Interviewer: The target is a DUF2591 domain-containing protein from unclassified Caudoviricetes.

Target sequence: MSEMVEAPVSELEGPALDWAVANVELITVGIAEPQYENGYRVYQTFCRVDYKYSPSTDWSLCGPLIEKHIDGFGSLAGRTEWEAYCWGSEVTRATLYFEQGPNPLIAACRAIVAAKLGDTVMVPKELC

Starting minibinder: SKIDFDEVFEEFLEERGEEVSKLSKEEIADDAVEFFKKKFADQGLTYLMVYFFRRFVRRLLRL

Predicted structure:
């Protein structure tokens, strides 16, 4: 459960991406096999209740992240993918981070992770 | 993925060399934007990326 693997941010999706976003936001999360779903999930626990943490698929979780971090969205000519833009946190804001995804949520989450954690991140193996 | 706009502009200046001293600020900005477009054309360049770079260069040159 604690084995970590290095993954390119541009390829993160699903729970691995959600986990990476939680790390950016300094949110304490756990990992569990859901009883009724395929694959592992990332969750927060409040007052002994587990809440799914899935900003890459849940607009109610992603919206505040977009407001806080995302500087714009674009689409590639002749393509259906979304691209999200996030400036670096350095004083000059001279570095533009950008990532693509099949929808705005995945693109935004990837861009946020890239801007804060870099091009690759360590993620739990079971989430990949 | 990332683009450091400072580095791109410095690369543009290094490529142009002393010829830059012959250009107005507007010409430098326009040429830098064309350099940016050419450099990133094969990597999926969006209108917004070009807009961000143009804005950056114009601010840098105090235009």
């Amino acid at each position: 459960m604690s084995e970590m693997v290095e993954a390119p941010v541009s390829e993160l999706e699903g729970p691995a991406l959600d986990w990476a976003v939680a790390n950016v936001e300094l949110i304490t999360v756990g990992i569990a096999e859901p009883q009724y779903e395929n694959g592992y999930r990332v969750y927060q626990t409040f007052c002994r209740v587990d809440y799914k943490y899935s900003p890459s698929t849940d607009w109610s979780l992603c919206g505040p992240l977009i407001e806080k971090h995302i500087d714009g969205f674009g689409s590639l000519a002749g393509r259906t993918e979304w691209e999200a833009y996030c400036w670096g946190s350095e004083v000059t804001r001279a570095t533009l981070y950008f990532e693509q995804g099949p929808n705005p949520l995945i693109a935004a989450c990837r861009a946020i992770v890239a801007a804060k954690l870099g091009d690759t991140v360590m993620v739990p193996k079971e989430l990949c | 993925s990332k683009i450091d706009f400072d580095e791109v502009f410095e690369e543009f200046l290094e490529e142009r060399g002393e010829e830059v001293s012959k250009l107005s600020k507007e010409e430098i900005a326009d040429d830098a934007v064309e350099f940016f477009k050419k450099k990133f054309a094969d990597q999926g360049l969006t209108y917004l990326m070009v807009y961000f770079f143009r804005r950056f260069v114009r601010r840098l040159l105090r235009l």

Designer: Every structure and outcome here comes from a model's prediction, not from an experiment.

Interviewer: The first trial is L48F. In the binder's fourth helix, L48 rests against the target's G72 and Y85. What does phenylalanine do there?

Designer: It comes out behind in the prediction, so the starting design remains the baseline. F48 still meets Y85 but loses G72, perhaps because a rigid ring fits this spot less well than leucine.

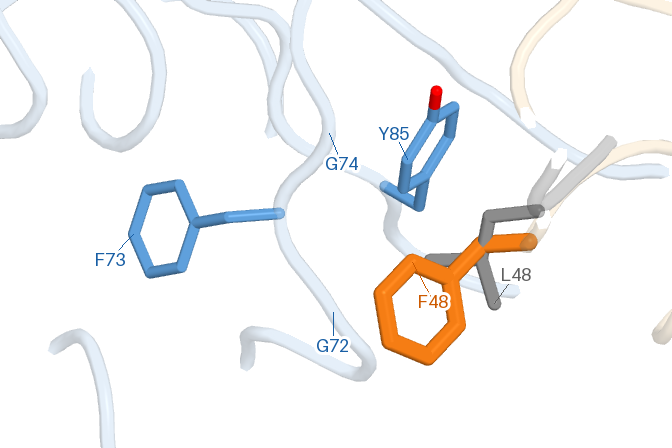
L48F is shown with the old side chain in gray, the new one in orange, and target residues G72, F73, G74 and Y85 in blue. These views use one predicted model apiece and draw its polar contacts as dashes; the text goes by what most predictions agree on, which may be fewer bonds.

Interviewer: In the same helix, binder F52 lies against the target's Y85, W87 and L96. How does F52L fare?

Designer: It is predicted to be tolerated, without a gain, and is not kept. Leucine holds W87 and L96 but gives up Y85, while binder R59 gains hydrogen bonds to the target backbone at T92 and R93. A smaller hydrophobic side chain apparently covers enough of this patch.

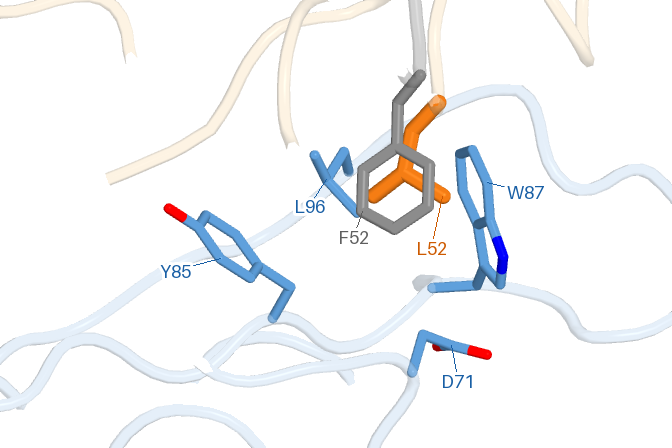
F52L is shown with target residues D71, Y85, W87 and L96.

Interviewer: And F52H, which puts a polar ring on that hydrophobic patch?

Designer: Predicted affinity stays about the same, so F52 remains. Histidine also keeps W87 and L96 and loses Y85, and it adds a hydrogen bond to the backbone of target D71. Its flat ring may preserve enough packing to offset the cost of burying polar atoms.

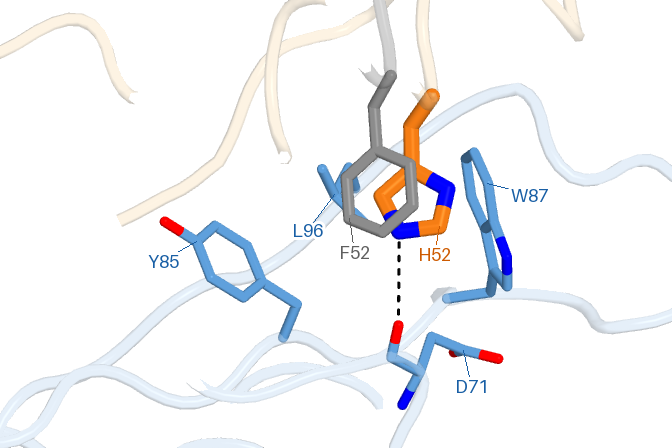
F52H appears beside target residues D71, Y85, W87 and L96.

Interviewer: I3, in the binder's strand, hydrogen-bonds backbone to backbone with target L96 and touches target F98. What happens with I3K?

Designer: The calculation has no real preference, and the baseline stands. Lysine retains both interactions. Backbone pairing needs no particular side chain, and lysine's hydrocarbon stem can probably stand in for isoleucine against the ring.

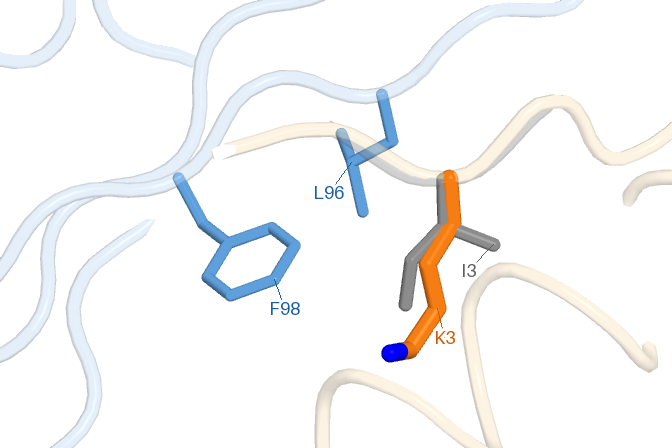
I3K is shown with target residues L96 and F98.

Interviewer: L48M changes the binder leucine that sits against the target's G72 and Y85. What is the result?

Designer: A predicted gain, and L48M enters the baseline. Methionine keeps Y85 and loses G72, while binder F52 picks up a contact with target D71. An unbranched, flexible chain may settle more comfortably here. The contacts alone don't explain it, since phenylalanine at this position keeps and loses the same partners.

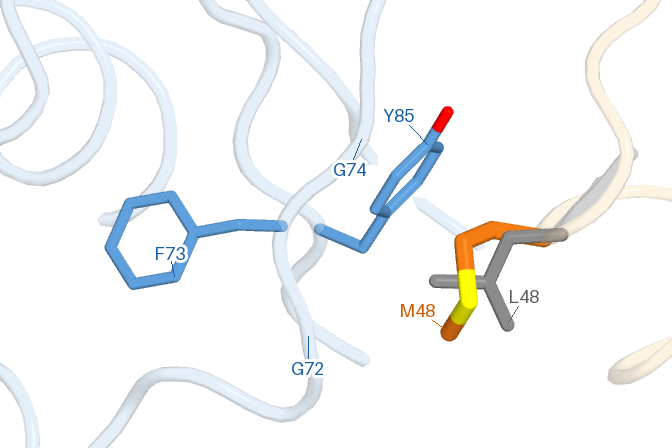
L48M appears with target residues G72, F73, G74 and Y85.

Interviewer: Binder F52 now touches the target's D71, Y85, W87 and L96. What about F52M?

Designer: It comes out level with the new baseline and is not carried forward. Methionine lets go of D71 but reaches Y85, W87 and L96. As with leucine, this suggests that covering the patch matters more than being aromatic.

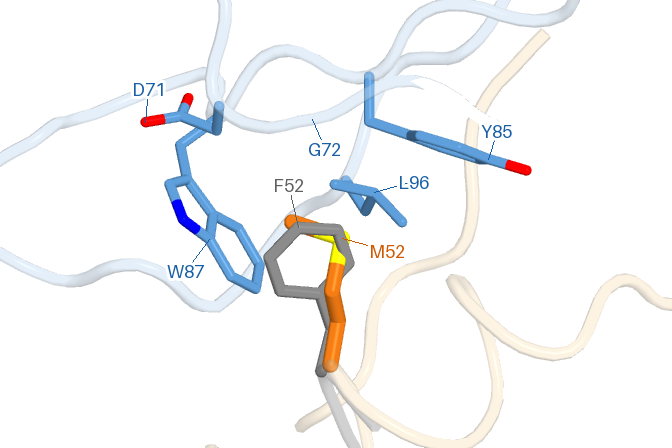
F52M is shown among target residues D71, G72, Y85, W87 and L96.

Interviewer: D4, in the binder's strand, only grazes the target's A94 and T95. How does D4P do?

Designer: Proline is predicted to be tolerated, though the baseline keeps D4. It makes the same glancing contacts, and binder T46 loses touch with target L76. Proline often disrupts strands, but the backbone bonds to the target here come from binder residues 1, 3 and 5, which may be why it is accommodated.

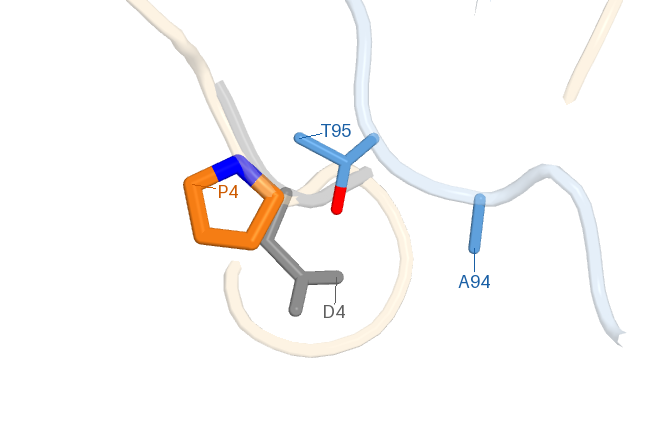
D4P appears next to target residues A94 and T95.

Interviewer: R55, in the binder's fourth helix, just brushes target W87. What does R55H change?

Designer: Very little in the prediction, so R55 stays. Histidine has no consistent contact with the target, and the arginine's light touch probably contributes little that could be lost.

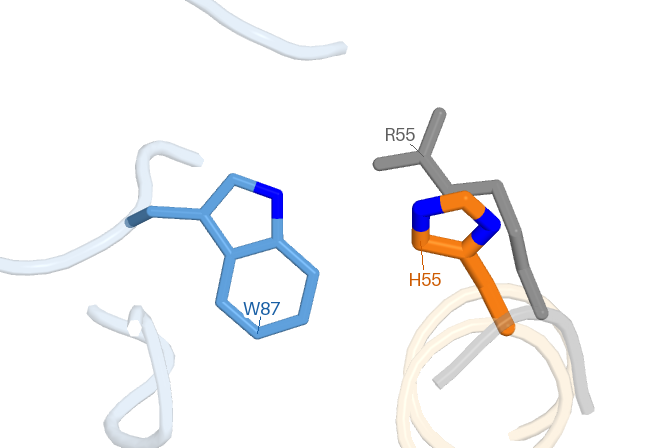
R55H is shown with target residue W87.

Interviewer: D4N removes the charge from the binder aspartate that skims the target's A94 and T95. Does that matter?

Designer: Predicted affinity is essentially unchanged, and the mutation is set aside. Asparagine forms a hydrogen bond with T95. Such a bond may merely replace one with water, leaving little net benefit.

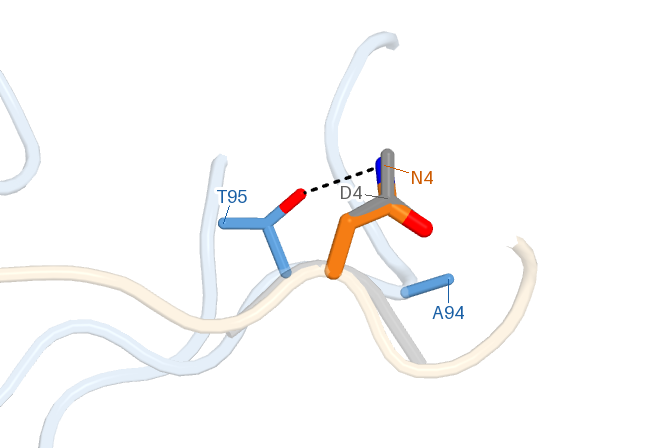
D4N is drawn with target residues A94 and T95.

Interviewer: At the binder's N-terminus, S1 leans on target F98, pairs with its backbone, and makes a backbone hydrogen bond to target E99. What about S1L?

Designer: It is neither favored nor disfavored by the calculation, so serine stays. Leucine preserves those interactions and adds a backbone hydrogen bond to target D119. This position seems to work mostly through its main chain, leaving a larger side chain little to add.

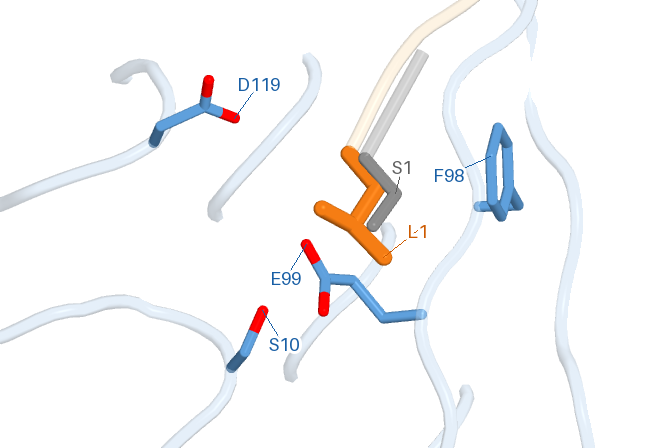
S1L is shown with target residues S10, F98, E99 and D119.

Interviewer: Binder M48 rests on target Y85. How does M48W turn out?

Designer: Predicted affinity decreases, and methionine is retained. Tryptophan still contacts Y85 and even hydrogen-bonds to the backbone of target F73. Taken with L48F, this suggests that a bulky, rigid ring suits the site poorly, and that an added hydrogen bond doesn't make up for it.

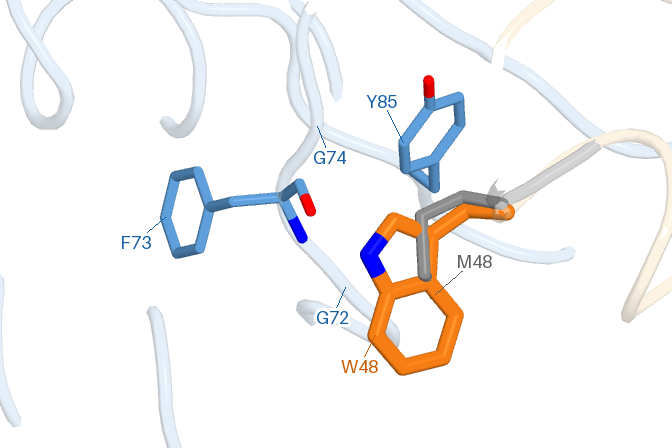
M48W appears with target residues G72, F73, G74 and Y85.

Interviewer: I3V shortens the binder residue that pairs with target L96 and lies against target F98. What follows?

Designer: No appreciable predicted change, and I3 remains. Valine keeps both interactions. Like isoleucine, it is beta-branched and well suited to a strand, and the missing carbon appears dispensable.

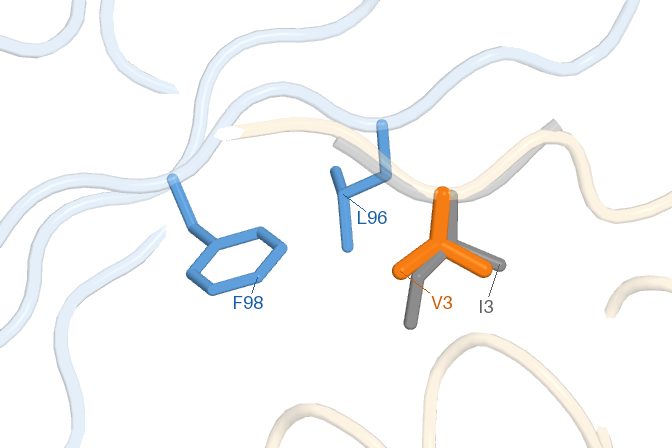
I3V is drawn beside target residues L96 and F98.

Interviewer: Its neighbor in the binder's strand, K2, lies along the target's T95 and Y97. What does K2R do?

Designer: The two designs come out about even in the prediction, so lysine stays. Arginine holds the same partners and adds a salt bridge to target D119. The cost of ordering a long side chain and stripping water from the charges may cancel that attraction.

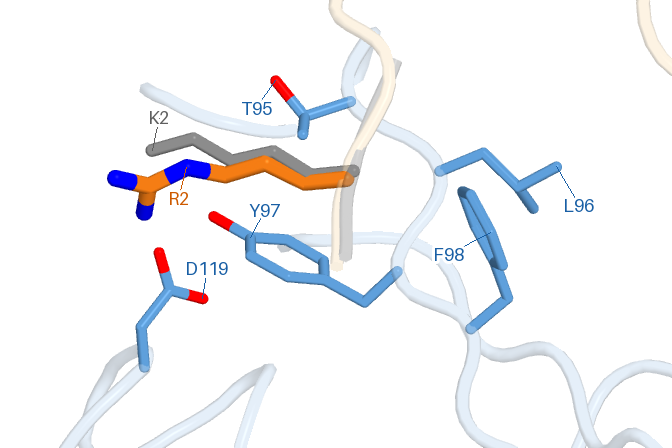
K2R is shown with target residues T95, L96, Y97, F98 and D119.

Interviewer: F52N puts an amide where the binder's phenylalanine meets the target's D71, Y85, W87 and L96. How does it compare?

Designer: It is predicted to be severely damaging, and F52 is kept. Asparagine hydrogen-bonds to D71 and still touches W87, but loses both Y85 and L96. Leucine, histidine and methionine all hold W87 and L96 together, so asparagine is probably too small and polar to cover the patch. Binder R59 gains the same backbone hydrogen bonds with all four replacements, so those cannot account for the difference.

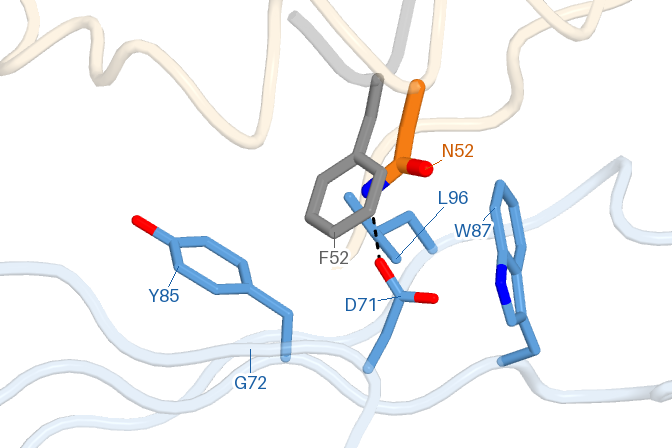
F52N appears among target residues D71, G72, Y85, W87 and L96.

Interviewer: M49, in the binder's fourth helix, contacts the target's Y85 and F98. What happens with M49I?

Designer: The prediction is about the same as for the baseline, which stays as it is. Isoleucine keeps both rings and also reaches target L96, while binder T46 gains a hydrogen bond to target E83. Additional hydrophobic contact here seems to bring little.

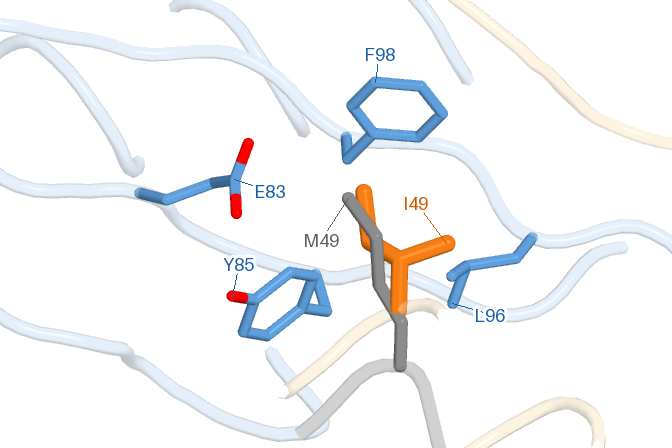
M49I is shown with target residues E83, Y85, L96 and F98.

Interviewer: And M49K, which places a charged residue where that methionine meets the target's Y85 and F98?

Designer: It comes out ahead in the prediction and joins the baseline. Lysine maintains contact with both rings and forms a salt bridge with target E83. Its stem probably does methionine's packing job while its tip pairs with the acid. Other contacts shift too, including a new hydrogen bond from binder R59 to the backbone of target T92, so the salt bridge may not be the whole reason.

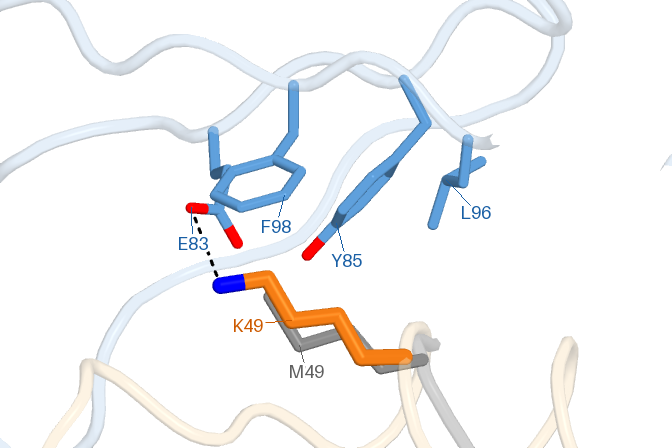
M49K is drawn with target residues E83, Y85, L96 and F98.

Interviewer: Which design is best overall?

Designer: The one carrying L48M/M49K. It comes out far ahead of the starting design in the prediction, and its interface is modelled with confidence.

Final sequence: SKIDFDEVFEEFLEERGEEVSKLSKEEIADDAVEFFKKKFADQGLTYMKVYFFRRFVRRLLRL

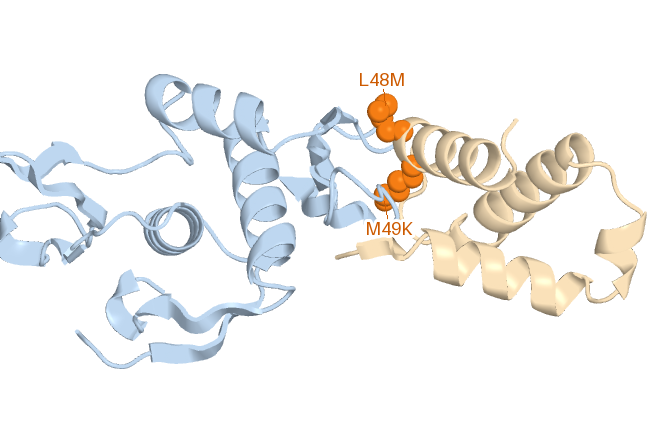
The whole final complex is shown with the target in pale blue, the binder in pale orange, and the L48M/M49K side chains as orange spheres.

Interviewer: So what does this target want from a binder?

Designer: The predictions favor a short strand paired with the target's backbone, alongside a helix that covers its hydrophobic residues. Binder positions 1, 3 and 5 hydrogen-bond to the backbone of target F98, L96 and A94. Positions 1 to 4 accept every substitution tried, with no predicted gain. Binder F5 lies on target W87 and L96, binder T46 hydrogen-bonds to target Y85, and binder F56 touches target A94, but no trial tests their importance.

Side chain choice matters most on the fourth helix. At binder position 48, the calculation favors flexible methionine against target Y85. At 49 it favors lysine, which can lie along target Y85 and F98 and still reach E83. At 52 it favors a side chain that spans target W87 and L96, with phenylalanine, leucine, methionine and histidine doing about equally well.

The predictions argue against large aromatic rings at 48 and, most strongly, against a small polar residue like asparagine at 52. They also give no reason to prize a new hydrogen bond or salt bridge for its own sake. The salt bridge that accompanies a predicted gain comes from a side chain that also preserves the packing on the target's Y85 and F98.